Researcher: A phenylalanine on the target's long helical face meets four residues of our starting minibinder. The target is a Rho-GAP domain-containing protein from Pedobacter, or possibly one domain of it.

Target: MSDKDLLVVISEMLRKQDQHSEILSNQTKILNHHSEILNMHTKNFEEMGSTLKSLLDISITQFEKQQIFNEQMLDKLDNLGKP

Starting binder: DPMIERVDGMDYEELKRLVDEEPGAALEVAKAVVRQIIKYNRRIIDTLRALKASSSPKEKARLMKEYNEALAMLLKYLRKLRMLGEILRERVNN

Predicted complex (target, then binder):
């Protein structure tokens, strides 16, 4: 196993995370904001519920895609340890 | 995970020393850190799904706290992975 091969796998994983990072930061801020508003204004819950569910669906999809990629990268790392 | 216990809290120089001094350590650290990333990414997914299904403002607030805690852990291990990547980049380039 060479450090170059390991570096390639790690670098690709980090590159994918960097692509995700700006979206993740914005989605987290929006989720926290909506949670605070919902906690304060329960009467508006139905009108805001659809928007919140859409944001959650987008976030879940992005984390699921990242999880699949993460698992693929772990498999590559495991294979680097084999003769 | 024993490797995670070893590297948790290490700064760049401590991790570099480990990688330089122990053959195969870089690979084992990478695998251990990636397993943590997978763990906390799954916890985020589970927490977001629970948040989507929740109808209680109190339960939603608790779930947002769990989400933020899992996110903090994910970012912690991503920083560790980045640190390992920088160490390896120096070794490859030098």
């Amino acid at each position: 196993m060479s450090d170059k091969d390991l570096l390639v796998v790690i670098s690709e994983m980090l590159r994918k995370q960097d692509q995700h990072s700006e979206i993740l930061s914005n989605q987290t801020k929006i989720l926290n904001h909506h949670s605070e508003i919902l906690n304060m204004h329960t009467k508006n819950f139905e009108e805001m519920g659809s928007t919140l569910k859409s944001l959650l669906d987008i976030s879940i999809t992005q984390f699921e895609k990242q999880q699949i990629f993460n698992e693929q990268m772990l498999d590559k790392l495991d294979n680097l340890g084999k003769p | 995970d024993p490797m995670i216990e070893r590297v948790d809290g290490m700064d760049y120089e401590e991790l570099k020393r480990l990688v330089d001094e122990e053959p195969g350590a870089a690979l084992e650290v990478a695998k251990a850190v990636v397993r943590q990333i997978i763990k906390y990414n799954r916890r985020i997914i589970d927490t977001l799904r629970a948040l989507k299904a929740s109808s209680s403002p109190k339960e939603k607030a608790r779930l947002m706290k769990e989400y933020n805690e899992a996110l903090a852990m994910l970012l912690k291990y991503l920083r560790k992975l980045r640190m390992l990547g920088e160490i390896l980049r120096e070794r490859v380039n030098n």

Modeller: That is Phe63. All structures and binding outcomes here are computed, not measured. Mutations are always in the binder, while other numbered residues are the target's unless called the binder's. Each candidate modifies the best design so far, and only improvements carry forward.

Researcher: Binder Asn41 hydrogen-bonds to Gln67 and the Phe63 backbone, while binder Ala61 grazes Ser35. What is the net effect of N41S+A61L?

Modeller: A predicted loss in binding. The complex cannot be modelled reliably, so contacts offer no explanation, though serine may be too short for those bonds.

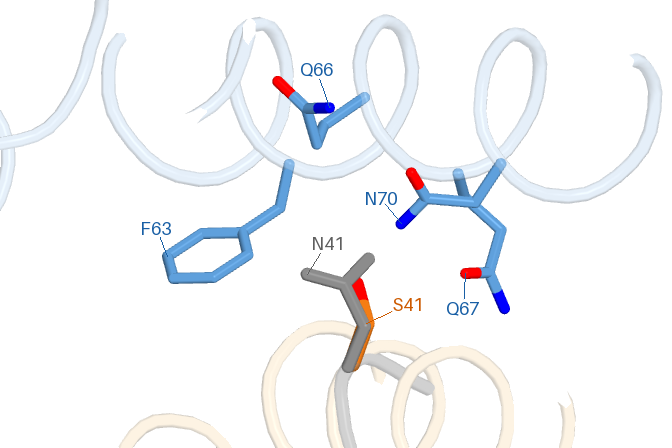
N41S beside target Phe63, Gln66, Gln67 and Asn70, with the old side chain gray, the new orange and target residues blue. The close-ups each come from a single predicted structure, whose polar contacts are dashed; a bond that most other predictions lack is treated as absent in the text.

Researcher: Binder Leu48 rests on Ser59, Ile60 and Phe63, binder Arg49 pairs with Glu64, and binder Arg89 touches Leu7. Is L48I+R49T+R89M an improvement?

Modeller: No, it is predicted to be roughly equal. Isoleucine trades Ser59 for Leu56, and methionine keeps Leu7. Threonine loses the salt bridge, perhaps offset by new packing elsewhere.

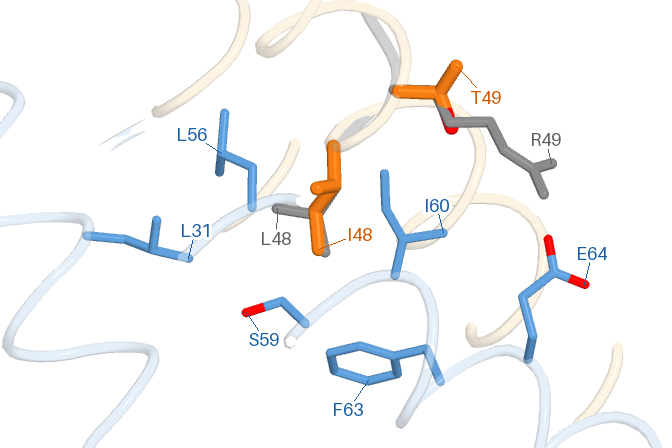
L48I+R49T near target Leu56, Ile60, Phe63 and Glu64.

Researcher: Is the binder improved by P57D+M64F+N68R? The proline touches Thr42, the methionine meets Leu31, Asn32 and Ser35, and the asparagine hydrogen-bonds to Asn32.

Modeller: It appears so in the predictions, and all three carry forward. Phenylalanine spans Leu31, Ser35, Leu38 and Leu52, while the other two make little contact. Its ring plausibly buries more nonpolar surface, though its contribution isn't isolated.

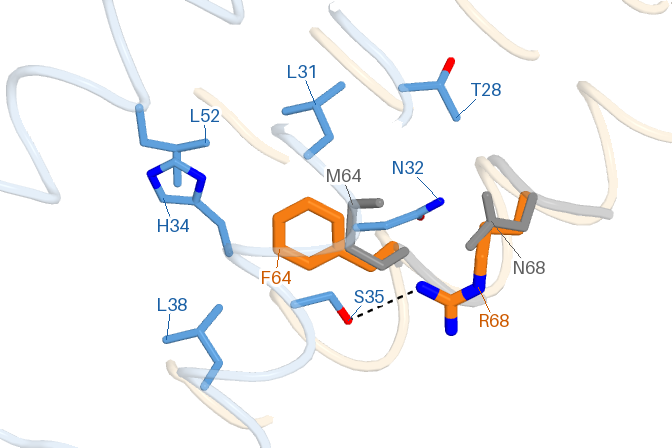
M64F+N68R near target Leu31, Asn32, Ser35, Leu38 and Leu52.

Researcher: Does I38L+N41L+R91A gain or lose affinity? The isoleucine lies against Asn70, Glu71 and Leu74, the asparagine bonds to Phe63 and Gln67, and the arginine pairs with Asp3.

Modeller: Neither; predicted affinity is conserved. Binder Leu38 keeps those neighbours, and binder Leu41 covers Phe63, Gln66 and Gln67. Packing may compensate for the lost hydrogen bonds and salt bridge.

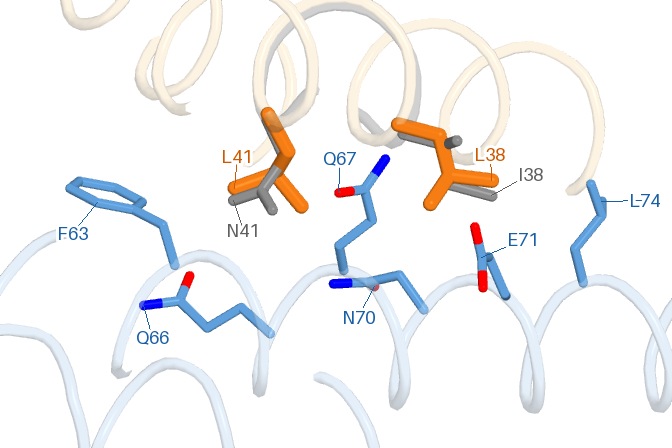
I38L+N41L near target Phe63, Gln67, Asn70 and Leu74.

Researcher: Binder Lys52 pairs with Asp57, and binder Val92 meets Asp3, Lys4 and Leu7. Does K52E+V92L push affinity up or down?

Modeller: Neither direction, as modelled. Glutamate sits near the like-charged Asp57 but pairs with Lys53, which may balance the repulsion. Leucine keeps valine's contacts.

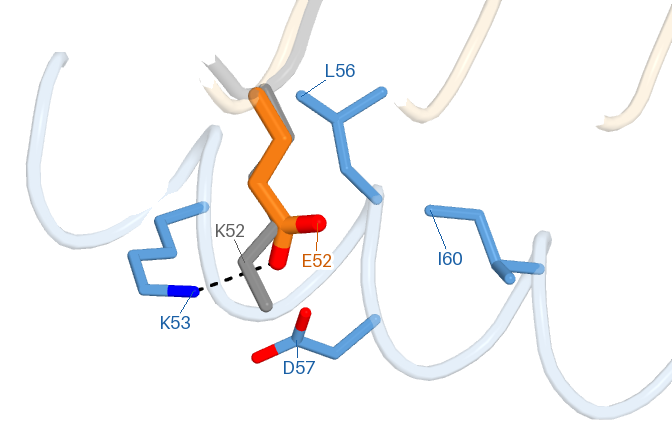
K52E near target Lys53, Leu56 and Asp57.

Researcher: Binder Asp8, in a loop, has no lasting target contact, and binder Lys60 grazes Leu38. What is the net effect of D8N+K60A?

Modeller: A large predicted gain, and both are kept. Alanine settles against Phe45, as do binder Leu51 and Ser54. Removing a long, charged chain probably lets that ring nestle closer, although D8N could contribute.

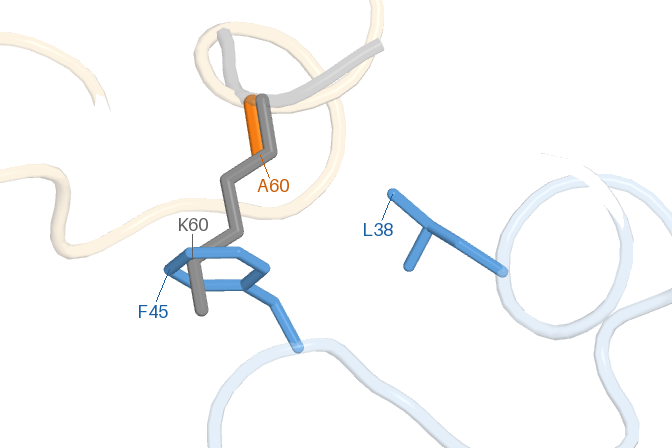
K60A near target Leu38 and Phe45.

Researcher: Binder Arg35 leans on Leu74, and binder Arg91 pairs with Asp3. Does R35H+R91K improve on the best design so far?

Modeller: No, predicted binding is about equal. Histidine still meets Leu74 and lysine preserves the salt bridge, so both seem adequate substitutes.

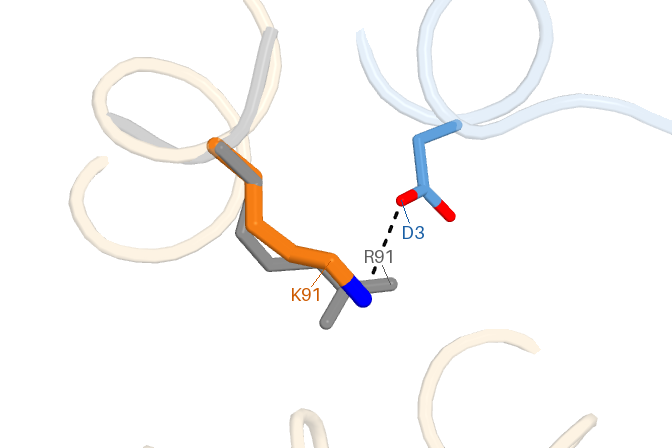
R91K beside target Asp3.

Researcher: Is the binder improved by I45F+R49F+R68Y? Binder Ile45 touches Phe63 and Glu64, binder Arg49 pairs with Glu64, and binder Arg68 now hydrogen-bonds to Ser35.

Modeller: It appears not; predicted binding worsens sharply. Binder Phe45 meets Ile60 instead of Phe63, binder Phe49 only brushes Ile60, and tyrosine bonds to Asn32. The rings may fit too poorly to repay the lost packing and salt bridge.

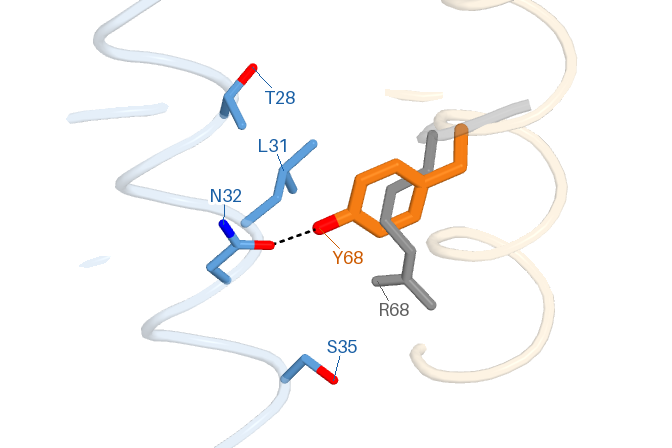
R68Y near target Asn32 and Ser35.

Researcher: Binder Lys31 lies along Leu74 and Leu77 and pairs with Asp78, while binder Ala60 touches Phe45. Does K31V+A60F gain or lose affinity?

Modeller: It loses predicted affinity. Valine scarcely reaches lysine's partners, and phenylalanine meets Ser35, Leu38 and Leu52 instead of Phe45. Either the missing salt bridge or disturbed Phe45 packing could be responsible.

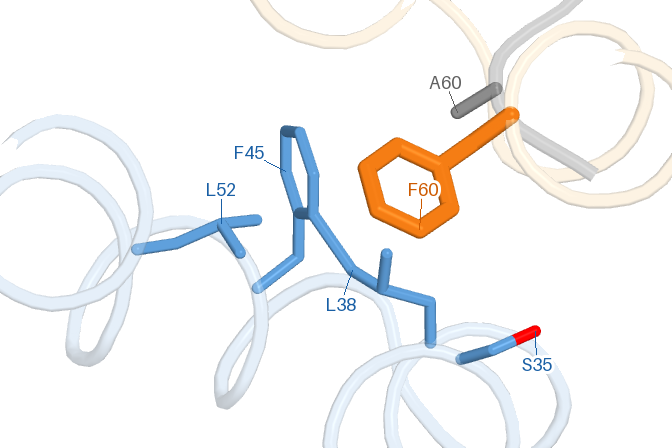
A60F near target Ser35, Leu38, Phe45 and Leu52.

Researcher: Binder Asp57 touches Leu38 and Asn44 and bonds to the Phe45 backbone; binder Ala61 skims Leu38. Does D57N+A61N move affinity up or down?

Modeller: Neither, the predictions suggest. Binder Asn57 adds a bond to the Lys43 backbone. Binder Asn61 bonds to Ser35 as binder Arg68 lets go, possibly an even exchange.

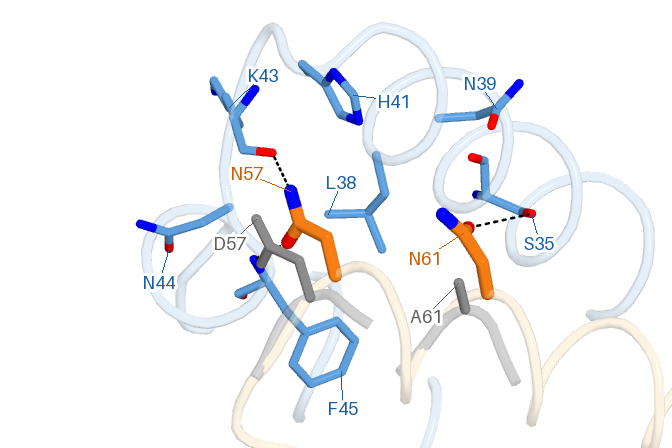
D57N+A61N near target Ser35, Leu38, Lys43 and Phe45.

Researcher: What is the net effect of L48F+L51F? The first leucine covers Ser59, Ile60 and Phe63, the second Phe45 and Leu56.

Modeller: A net loss in computed binding. Binder Phe48 adds Leu56, but binder positions 51 and 54 lose Phe45. The extra bulk may spoil a close fit.

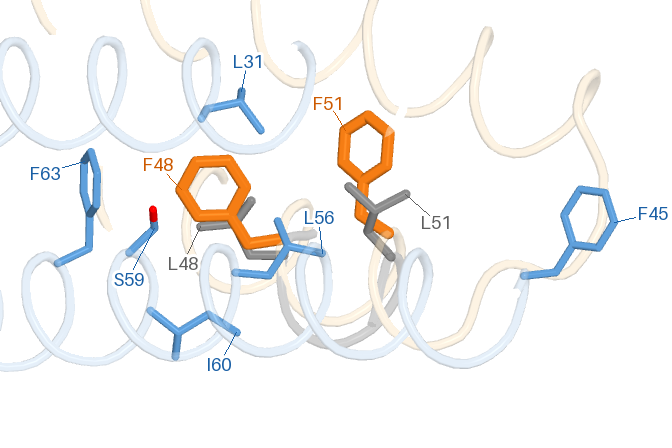
L48F+L51F near target Phe45, Leu56, Ile60 and Phe63.

Researcher: Binder Ala26 grazes Leu6, and binder Leu78 rests on Gln17. Is A26S+L78R an improvement?

Modeller: Yes, a predicted improvement, and both carry forward. Serine makes only glancing contact, while arginine keeps Gln17 and hydrogen-bonds to His20 and Gln66. A long hydrogen-bond donor probably suits this polar patch, though the two mutations aren't separated.

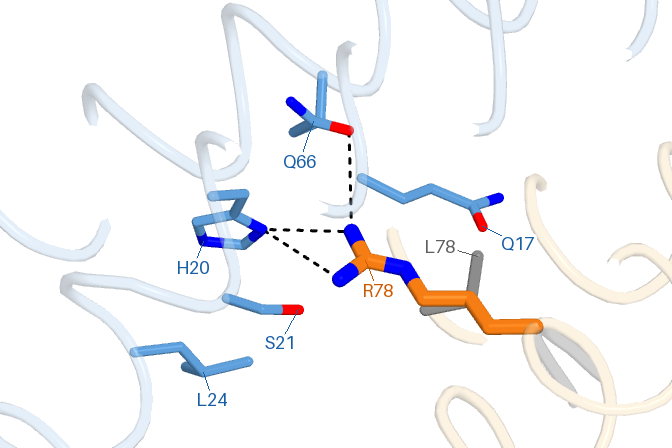
L78R near target Gln17, His20 and Gln66.

Researcher: Is the binder improved by I38V+A61S+L81H? The isoleucine meets Asn70, Glu71 and Leu74, the alanine skims Leu38 and Asn39, and the leucine covers Ile10, Met13 and Leu14.

Modeller: Apparently not; modelled binding is far worse. Valine loses Leu74, and serine has no stable partner. Histidine bonds to Gln17, but placing its polar ring against leucine's nonpolar neighbours may be costly.

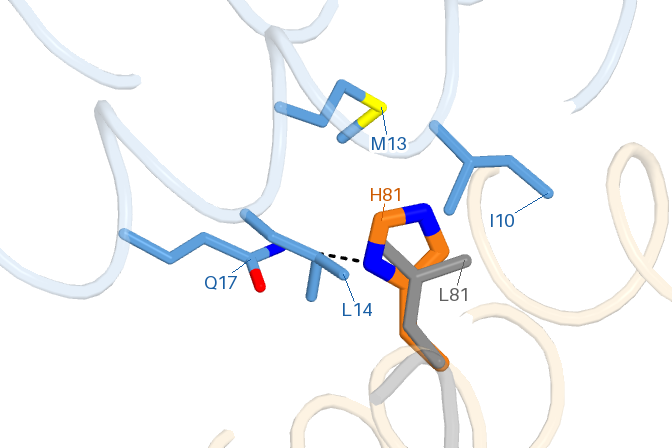
L81H near target Ile10, Met13, Leu14 and Gln17.

Researcher: Binder Leu71 touches Leu24 and Thr28, and binder Arg89 touches Leu7. Does L71I+R89Q gain or lose affinity?

Modeller: Neither; expected affinity holds. Isoleucine swaps Thr28 for Phe63 and glutamine retains Leu7, so overall packing is probably similar.

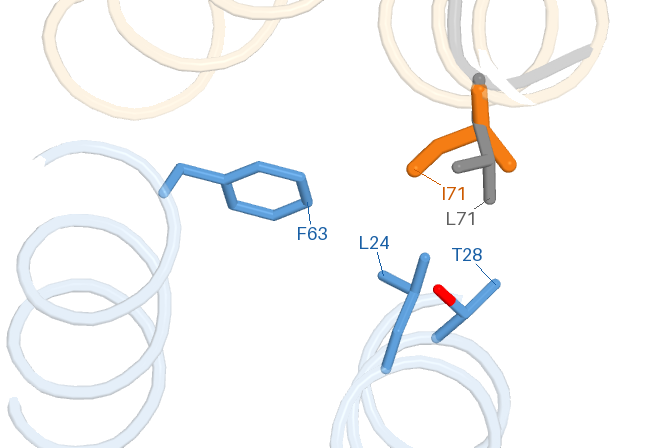
L71I near target Leu24, Thr28 and Phe63.

Researcher: Does R42N+A60L+R89I push affinity up or down? Binder Arg42 pairs with Glu71, and the other two touch Phe45 and Leu7 respectively.

Modeller: Far down, by prediction. Those two contacts persist, but asparagine bonds to Gln67, which loses its bond to binder Asn41. The missing Glu71 salt bridge or crowding by leucine could explain the drop.

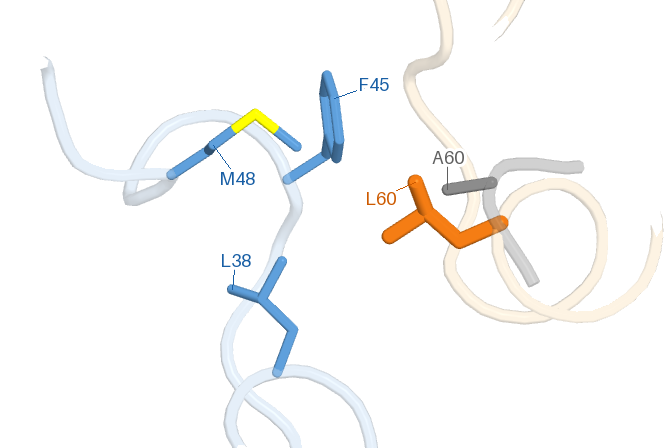
A60L near target Leu38, Phe45 and Met48.

Researcher: Binder Phe64 now spans Leu31, His34, Ser35, Leu38 and Phe45; binder Leu88 covers Asp3, Leu6 and Leu7. What is the net effect of F64N+L88E?

Modeller: A large predicted loss. Asparagine merely brushes Leu31 and Asn32, while glutamate loses Leu7 and sits near Asp3. Lost burial and charge repulsion probably combine.

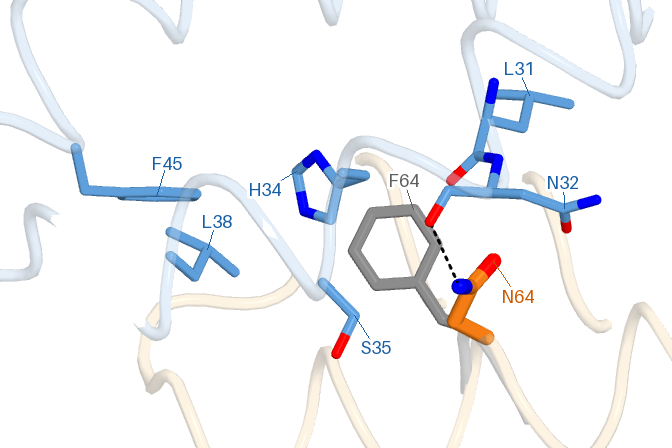
F64N near target Leu31, Asn32, Leu38 and Phe45.

Researcher: Binder Leu51 touches Phe45 and Leu56, and binder Lys52 touches Leu56 and pairs with Asp57. Is L51T+K52P an improvement?

Modeller: No, a large step backward in predicted binding. Both new residues keep only Leu56. Proline, lacking a backbone amide hydrogen, may also disrupt this binder helix.

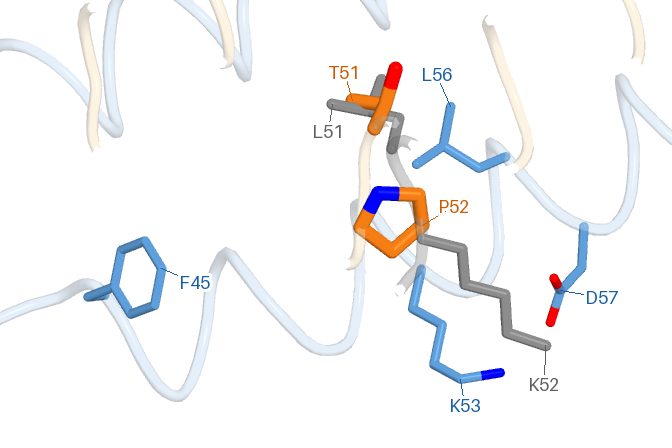
L51T+K52P near target Phe45, Leu56 and Asp57.

Researcher: Is the binder improved by I37L+F64S+Y67N? The isoleucine grazes Gln17 and Asn70, the phenylalanine fills the patch around Leu38, and the tyrosine touches Leu31 and bonds to Thr28.

Modeller: It appears not; computed binding falls steeply. Leucine stays peripheral, serine hardly reaches the patch, and asparagine keeps Leu31 but bonds to Gln27. Removing two rings likely leaves the interface underfilled.

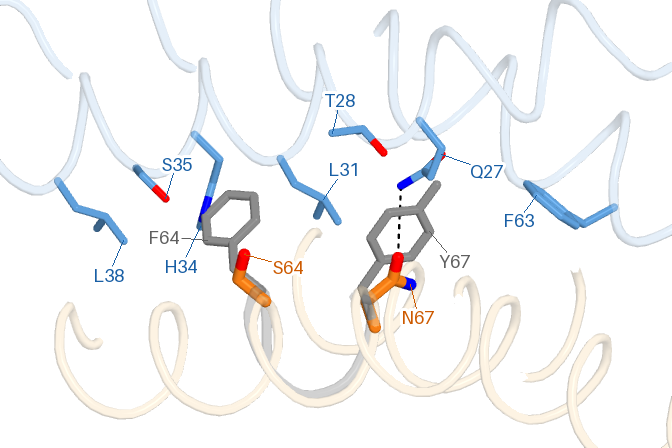
F64S+Y67N near target Gln27, Thr28, Leu31 and Leu38.

Researcher: Which design is best overall?

Modeller: The one carrying D8N+A26S+P57D+K60A+M64F+N68R+L78R, predicted to bind far better than the start, with a confidently modelled interface: DPMIERVNGMDYEELKRLVDEEPGASLEVAKAVVRQIIKYNRRIIDTLRALKASSSDKEAARLFKEYREALAMLLKYRRKLRMLGEILRERVNN

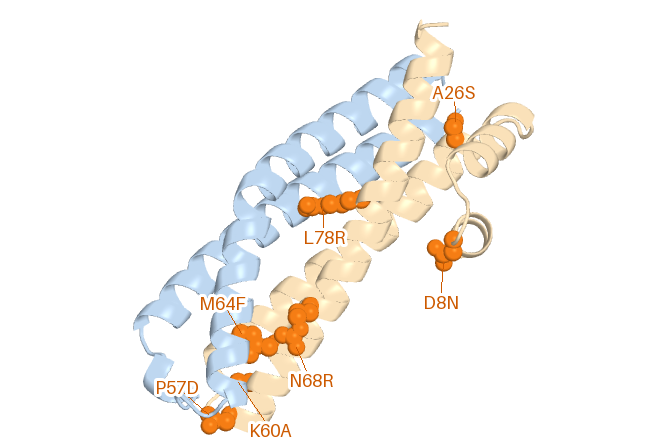
The final complex, with the target pale blue, the binder pale orange and side chains that differ from the start as orange spheres.

Researcher: What does this target want from a binder?

Modeller: The predictions favor a long nonpolar face on the binder's third and fourth helices. Around target Phe45, that means a small alanine at binder position 60, an aromatic ring at 64 and leucine at 51. They favor aliphatic residues at binder positions 45 and 48 against Phe63, and leucines at 81 and 88 against Ile10 and Leu7. Polar patches appear to suit binder Arg78, reaching His20 and Gln66, and binder Lys31 and Arg42, pairing with target Asp78 and Glu71.

They disfavor extra bulk at binder positions 51 and 60, polar replacements at 64, 81 and 88, and proline within the contact helix. Because the mutations come in groups, each single-position preference remains an inference.